# Designing a nanobody against an RNA 2',3'-cyclic phosphodiesterase

The target is RNA 2',3'-cyclic phosphodiesterase from Pseudonocardiaceae: MRAFTALWPSEHVVDDLAAALQAVRDRSGAPQPGLRFGSLSKWHLTLCFHGELADPAAEAHRLRASVRDLPAPRLRLAGAGTFPGVLWVGVRPEGEADSEALTSLVTAAGGEPDDYRPHLTLARWDRRRPKPADLVAALADYAGPVWQPATVALLASGAGDTAEFTSLAEFPLER

The starting nanobody, numbered sequentially along its chain, is: EVQLVESGGGLVQAGGSLRLSCVASGILIGNYALAWYRQPPGNERDWVATISPLGTYYADSVKGRFTVSRDNAKNTLYLQMNSLEPEDTATYYCWDFQHVIWGQGTLVTVSS

Predicted complex (target, then binder):
Amino acid sequence: MRAFTALWPSEHVVDDLAAALQAVRDRSGAPQPGLRFGSLSKWHLTLCFHGELADPAAEAHRLRASVRDLPAPRLRLAGAGTFPGVLWVGVRPEGEADSEALTSLVTAAGGEPDDYRPHLTLARWDRRRPKPADLVAALADYAGPVWQPATVALLASGAGDTAEFTSLAEFPLER
Amino acid sequence: EVQLVESGGGLVQAGGSLRLSCVASGILIGNYALAWYRQPPGNERDWVATISPLGTYYADSVKGRFTVSRDNAKNTLYLQMNSLEPEDTATYYCWDFQHVIWGQGTLVTVSS
Repeated sequence: MRAFTALWPSEHVVDDLAAALQAVRDRSGAPQPGLRFGSLSKWHLTLCFHGELADPAAEAHRLRASVRDLPAPRLRLAGAGTFPGVLWVGVRPEGEADSEALTSLVTAAGGEPDDYRPHLTLARWDRRRPKPADLVAALADYAGPVWQPATVALLASGAGDTAEFTSLAEFPLER
Repeated sequence: EVQLVESGGGLVQAGGSLRLSCVASGILIGNYALAWYRQPPGNERDWVATISPLGTYYADSVKGRFTVSRDNAKNTLYLQMNSLEPEDTATYYCWDFQHVIWGQGTLVTVSS
């Protein structure tokens, strides 16, 4: 079972980004060929990708213990960029304490905070094709509303009968 | 106060079938991801199957032979086991991902 640990954006954060993305797409006219946007229901900030879990129950136990009493960071979506084949919006902690809280969550989820690039994936394309530079430029000044995630989610991917992620568990954060 | 109680284990001949049950209390199982695990004698606990509101997942060793299901009205999780083999001999456990809790287990013995 393939799994990952993530934060969900709040509904108002999703709505703000969706409106901004629609406005940019309306101004651009025809969409870029081969660019595949994900559904809004799958928008998330990955903390750690676990790959194929041999023991999902052990991971749930570990995650609950490791995130217990950790503070919820104040975050906003801001800016845009690419990885090979991936268009993303950046995730920005509001202050130094929020940056430390996000780093603690990455570590607690089993990730490597020194290598961590917080982002929300908007779309994918064939990495052999040129990046969607016009979309990156159009979203460069995007700044969304602040939110504070209530939980850390353990999710299953690429294994279900649906296009949606399977939520295995959501563990509370301190606010 | 969440409790999971397995039943339906027993002795069965190779090629036979059994259905295991896991009755939950303190939660409504339809809202959560639940799983079956098994522990062969002298071995570690292995994942068997997961069911959630959105889908089902199986270990490769049981695909096509085992089916996980639930009855929300009875608050009960099921594991239908067909074409049983001696290597399926284990104590079978119910698991709740959200509440991080195990059942007590039910023993399945498959004789050759």

All structures and binding effects described here are computed, and none is measured.

1. Is S52→A + Y57→F predicted to raise affinity? Yes, it improves, and this mutant becomes the running best. In the binder's CDR2, F57 gives up tyrosine's hydrogen bond to target T166, keeps target M1 and A156, and adds S157. Binder A52 and L54 settle against T166, and the L54 backbone hydrogen-bonds to it. A closer fit may repay the lost bond, though neither swap is tested alone.

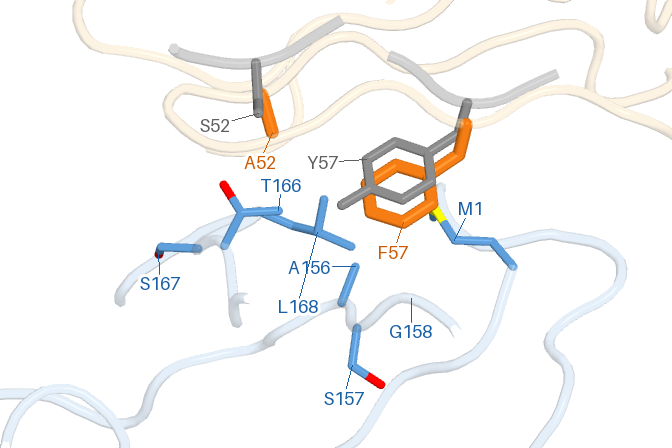
Y57→F and S52→A near target M1, A156, S157 and T166, with old side chains gray, new ones orange and target residues blue. The close-ups each come from a single predicted structure, whose polar contacts are dashed; the description keeps to bonds found in a majority of the models.

2. Is modelled binding preserved, improved, or reduced following G55→V + W95→S + F97→V + H99→N? Greatly reduced. The binder cannot be placed reliably, leaving only the old contacts to read. In CDR3, W95 covers target A57, and F97 covers target P56, A60 and L168. Removing both rings plausibly uncovers this nonpolar patch.

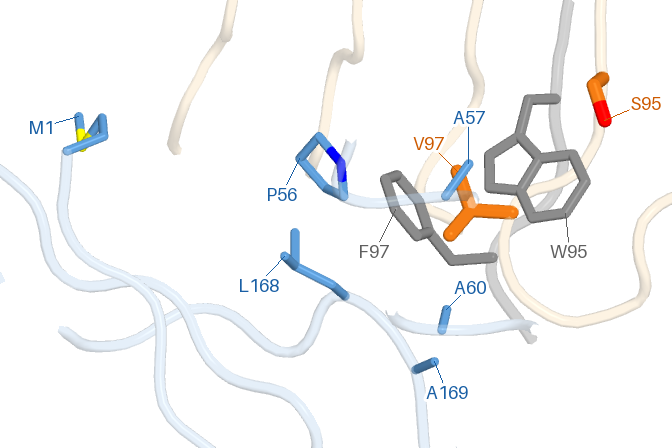
F97→V and W95→S beside target P56, A57, A60 and L168.

3. If we make A33→G + P53→G + G55→M + V100→L, do we lose predicted affinity? No, we gain it, and all four swaps join the running best. In CDR1, G33 trades a methyl contact for a backbone-to-backbone hydrogen bond with target L168, perhaps because glycine allows a closer approach, and binder Y32 gains contacts along that strand. Binder M55 lies across target E164, F165 and T166, while binder L100 adds target A60. The binder's L54 loses its hold on T166, but the gains appear to outweigh this.

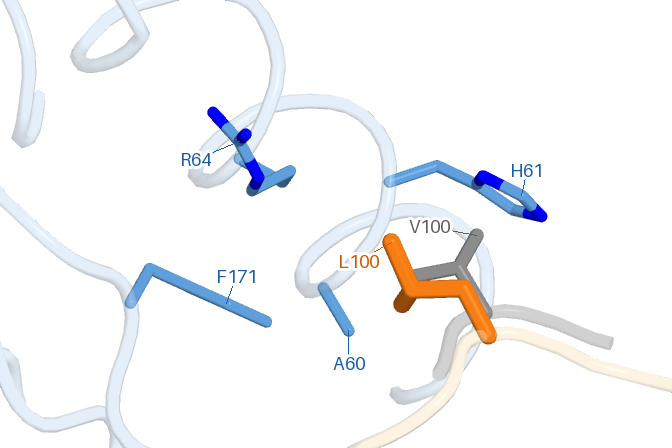
V100→L among target A60, H61, R64 and F171.

4. Does Y32→K + G33→V + M55→S + L100→I bring a predicted gain in affinity? No, it reduces affinity sharply. Binder I100 keeps leucine's partners, but V33 lacks the backbone bond to target L168, K32 finds no lasting partner, and S55 only grazes target T166. The damage therefore seems to lie along the target's strand.

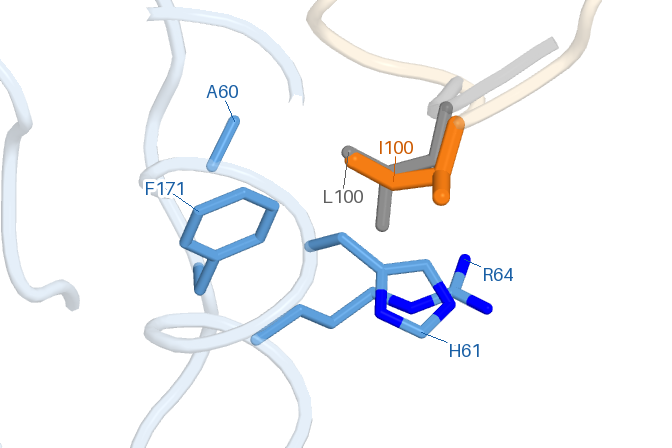
L100→I beside target A60, H61, R64 and F171.

5. What happens to computed binding after N31→H + Y32→S + A52→Q + F97→Y? It is roughly preserved, and the running best stands. Binder S32 gives up most of tyrosine's coverage of target S167 through E170, while binder Q52 gains a hydrogen bond to the S167 backbone. The binder's Y97 still lays a ring against target P56 and L168. Either gains and losses cancel, or the ring at 32 contributes less than its contacts suggest.

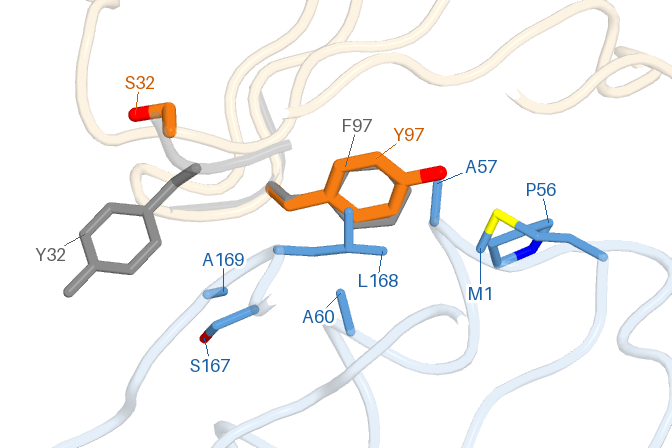
F97→Y and Y32→S with target P56, A60, S167 and L168.

6. If we make N31→E + G53→Y + F57→Y + Q98→K, should we expect to lose affinity? Yes, predicted affinity falls. Binder Y57 gains a hydrogen bond to the backbone of target A156, but K98 in CDR3 loses glutamine's bond to the backbone of target E170. Binder M55 also slips off target F165. Those losses may cost more than the new bond supplies.

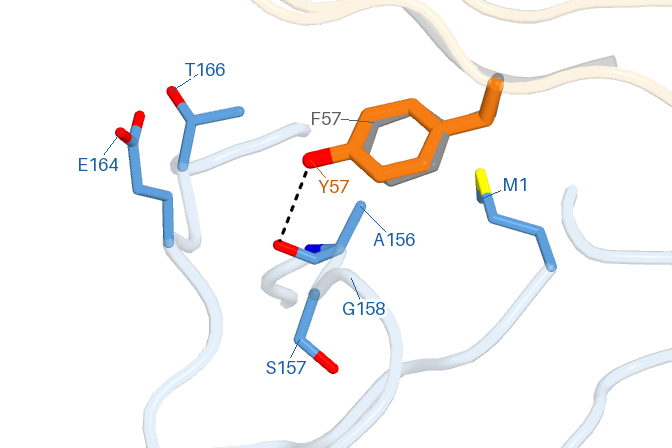
F57→Y near target M1, A156 and S157.

7. Is Y32→A + M55→R + F57→W + F97→K a gain-of-affinity mutant in the model? No, it is far weaker. No dependable complex emerges, so the new contacts are unknown. One suspect is binder K97, which brings a charge to where phenylalanine meets the target's nonpolar P56, A60 and L168.

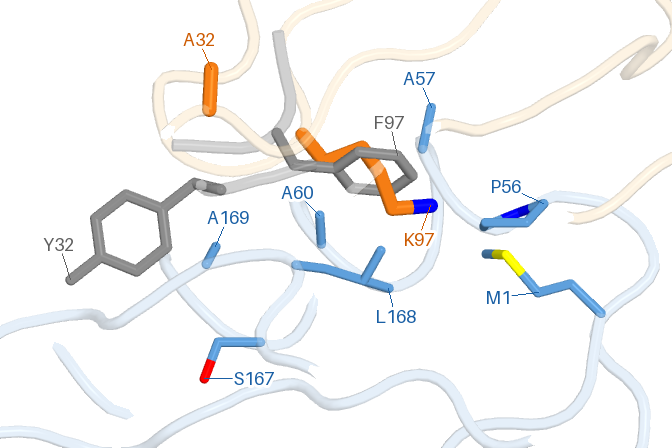
F97→K and Y32→A, overlaid on the running best's pose, near target P56, A60, S167 and L168.

8. Is predicted binding preserved, improved, or reduced following G33→D + F57→Y + F97→M + L100→R? Severely reduced, again without a trustworthy placement. Aspartate may crowd the spot where binder G33 bonds to target L168. Arginine replaces a leucine resting against target R64, so like charges may also repel.

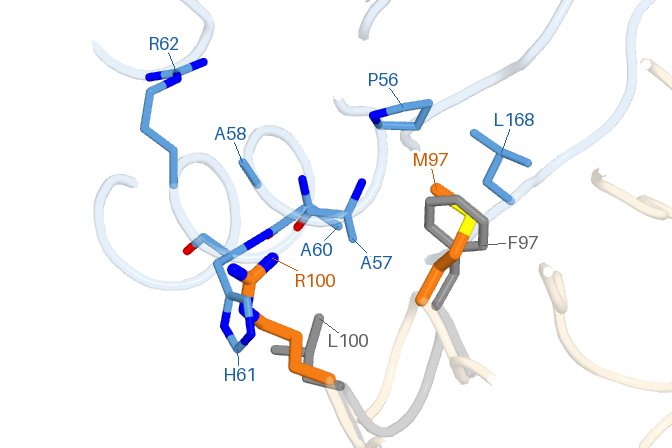
F97→M and L100→R, superimposed on the running best's pose, near target P56, A60, H61 and L168.

9. If we make Y32→H + G33→E + F97→L + L100→I, do we lose computed affinity? Yes, it falls steeply, and the binding geometry is uncertain. The CDR3 swaps remain hydrophobic, whereas binder E33 puts bulk and charge where glycine approaches target L168. That makes it a likely cause, though it is not isolated.

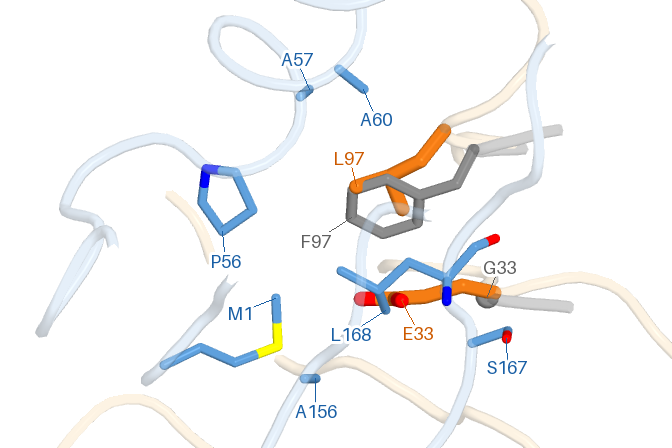
F97→L and G33→E, placed on the running best's pose, beside target P56, A60, S167 and L168.

10. Is Y32→F + G53→Y + F57→W + W95→Y predicted to increase affinity? No, affinity is about unchanged, and the swaps are not kept. Binder F32, W57 and Y95 retain their predecessors' partners, and Y53 leans on target T166. New hydrogen bonds, from W57 to the target's S157 backbone and from Y95 to target H61, bring no evident net benefit. These ring exchanges appear to be tolerated.

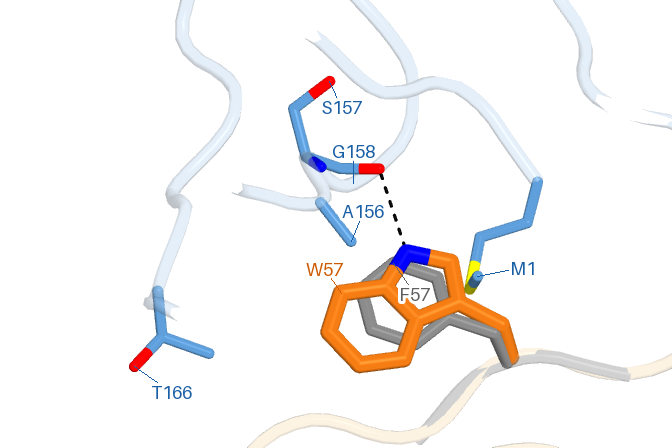
F57→W against target M1, A156 and S157.

11. Does modelled binding hold, rise, or fall following Y32→V + W95→Y? It holds, without displacing the running best. Binder Y95 again bonds to target H61, while V32 merely brushes target L168 and binder F97 lets go of target A60. Once more, position 32 seems able to do without a ring.

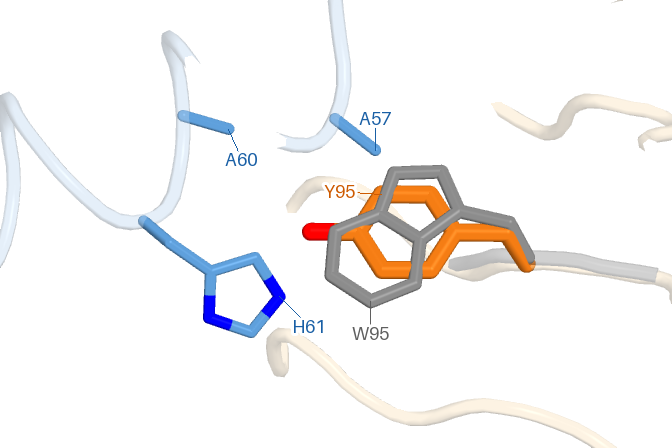
W95→Y beside target A57, A60 and H61.

12. If we make Y32→E + A52→S, do we lose predicted affinity? No, it stays about level, and the running best remains. Binder E32 has only faint contact with the strand that tyrosine covers, while the small, polar S52 hydrogen-bonds to target T166 and the S167 backbone. Those bonds may compensate, or both swaps may matter little.

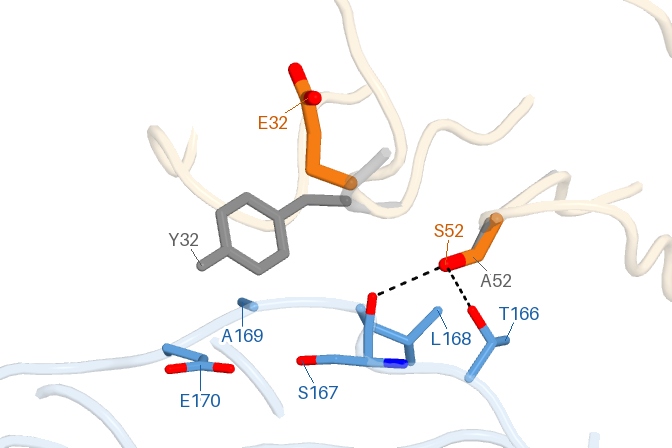
A52→S and Y32→E along target T166 through E170.

13. Does M55→W + F97→L gain affinity in the model? No, it reduces affinity. Binder W55 reaches target G158 but loses F165, and binder L97 touches the same target residues as phenylalanine. Flexible methionine may follow the strand better, or leucine may fill its site less fully. The contacts do not settle which.

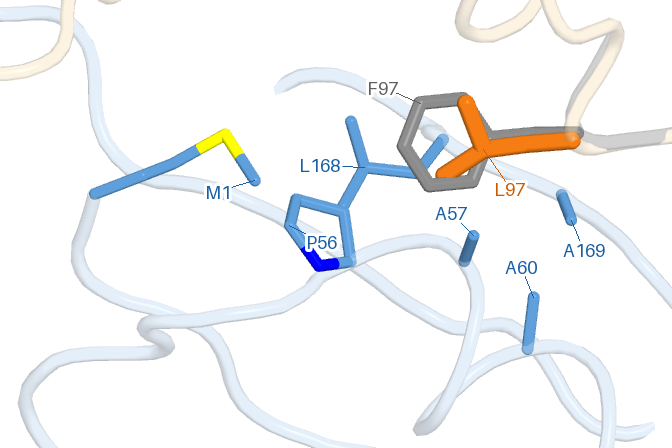
F97→L near target P56, A60 and L168.

14. Is computed binding preserved, improved, or reduced following T50→N + A52→G + F57→L + L100→F? Greatly reduced. Binder L57 keeps target M1 but loses A156 and S157, suggesting that a ring spans this surface better, and binder Y32 loses target S167 and E170. Binder G52 does gain a backbone bond to target T166. The binder's N50 and F100 keep the old partners, which need not mean they fit equally well.

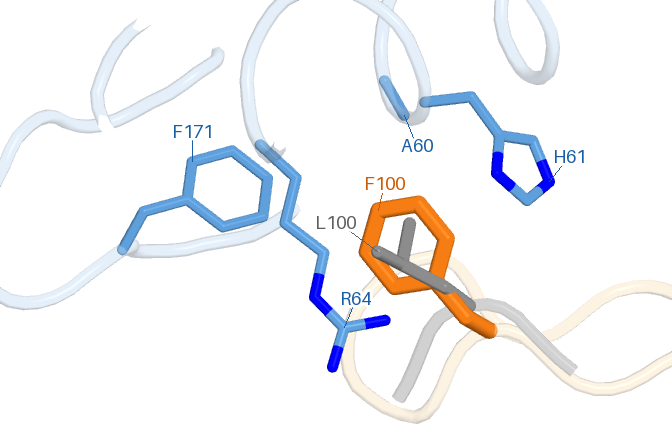
L100→F among target A60, H61, R64 and F171.

15. If we make G53→T + L100→I, does modelled affinity suffer? No, it is essentially kept, as is the running best. Binder T53 adds a hydrogen bond to target T166, and binder I100 meets target A60, H61, R64 and F171 just as leucine does. Isoleucine is therefore unlikely to explain the losses in mutants 4 and 9.

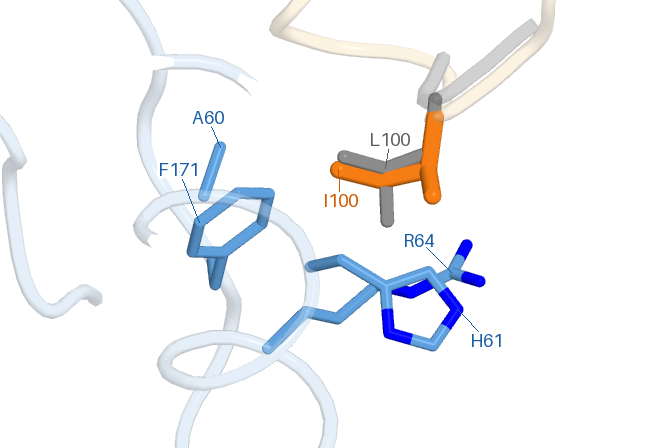
L100→I with target A60, H61, R64 and F171.

16. Is G33→A + M55→G + F57→Y + L100→V expected to raise affinity? No, predicted affinity drops. Each swap restores a starting residue. The binder loses its backbone bond to target L168, methionine's coverage of target E164 through T166, and leucine's reach to target A60. Binder Y32 also sheds most of its contacts, consistent with a looser fit along the strand.

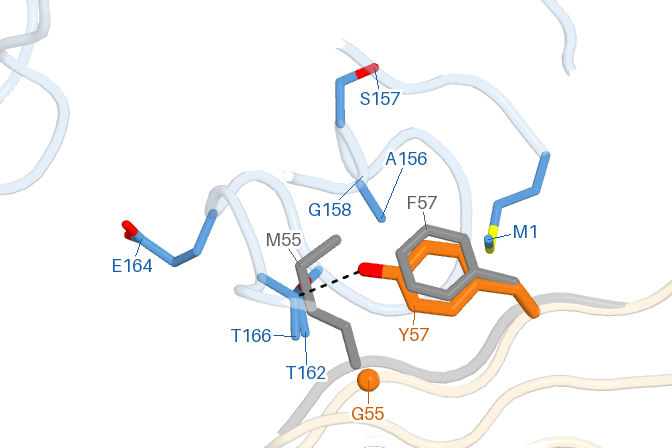
F57→Y and M55→G near target M1, A156, E164 and T166.

17. How does predicted binding fare following Y32→A + A52→G + F57→W + F97→W? It is reduced. Both tryptophans touch more of the target, with binder W97 adding target M1, A57 and L154. Yet binder A32 disengages, and the hydrogen bonds from binder G33 to target L168 and binder Y37 to target D55 vanish. Since W57 is tolerated in mutant 10, the bulk of W97 may be propping the interface open.

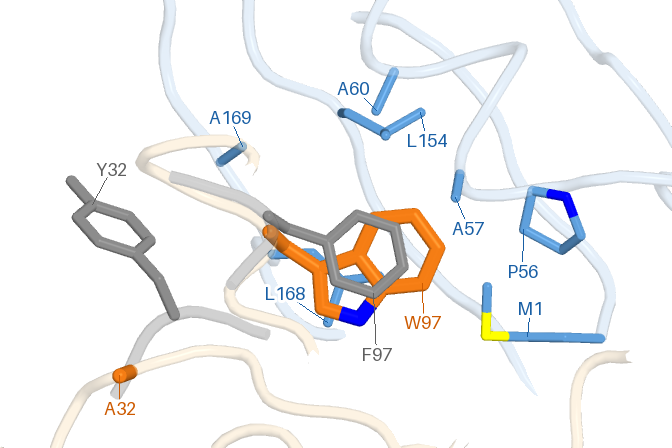
F97→W and Y32→A near target M1, P56, A57, L154 and L168.

18. If we make Y32→D + G33→Y + Q98→D + L100→E, do we lose computed affinity? Yes, it falls a long way, and no convincing arrangement is found. Tyrosine probably cannot fit where binder G33 meets the strand. The aspartates at binder positions 32 and 98 may also repel target E170, which both old residues contact.

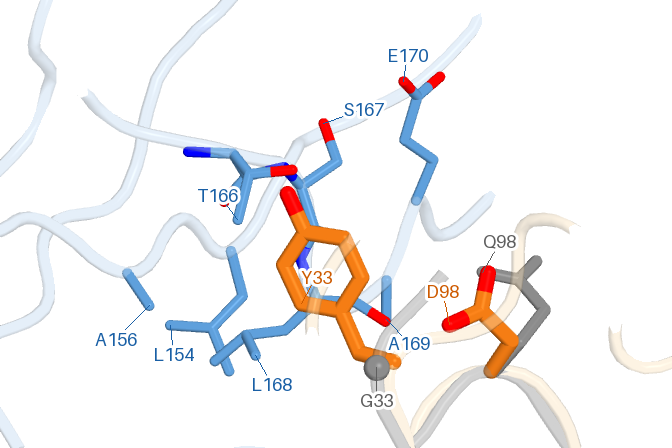
G33→Y and Q98→D, overlaid on the running best's pose, along target T166 through E170.

The best design overall is mutant 3, which carries A33→G + S52→A + P53→G + G55→M + Y57→F + V100→L. It is predicted to bind far better than the start, with a confidently modelled interface.

Its sequence is: EVQLVESGGGLVQAGGSLRLSCVASGILIGNYGLAWYRQPPGNERDWVATIAGLMTFYADSVKGRFTVSRDNAKNTLYLQMNSLEPEDTATYYCWDFQHLIWGQGTLVTVSS

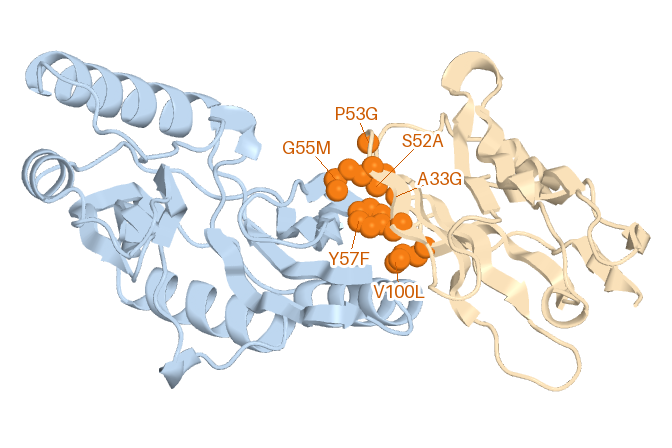
The whole final complex, with the target pale blue, the binder pale orange and side chains that differ from the start as orange spheres.

So what does this target want from a binder? Along the target's E164 to F171 stretch, the predictions favor glycine at binder position 33 for a backbone bond to L168, methionine at 55 to cover E164 through T166, and glutamine at 98 to bond to the E170 backbone. At binder position 57 they favor phenylalanine, with tryptophan tolerated, against target M1, A156 and S157.

Against the target's helix, they favor tryptophan or tyrosine at binder position 95, phenylalanine or tyrosine at 97, and leucine or isoleucine at 100. The binder's framework residues Y37, W47 and W102 also touch this region but are never varied. Positions 32, 52 and 53 accept several kinds of side chain.

The predictions disfavor any side chain at 33, charge at 97 or 100, extra bulk at 97, and loss of the rings at 57, 95 and 97, although each preference is inferred from combined swaps. Overall they favor a close, largely nonpolar fit that keeps the backbone bond to the target's strand intact.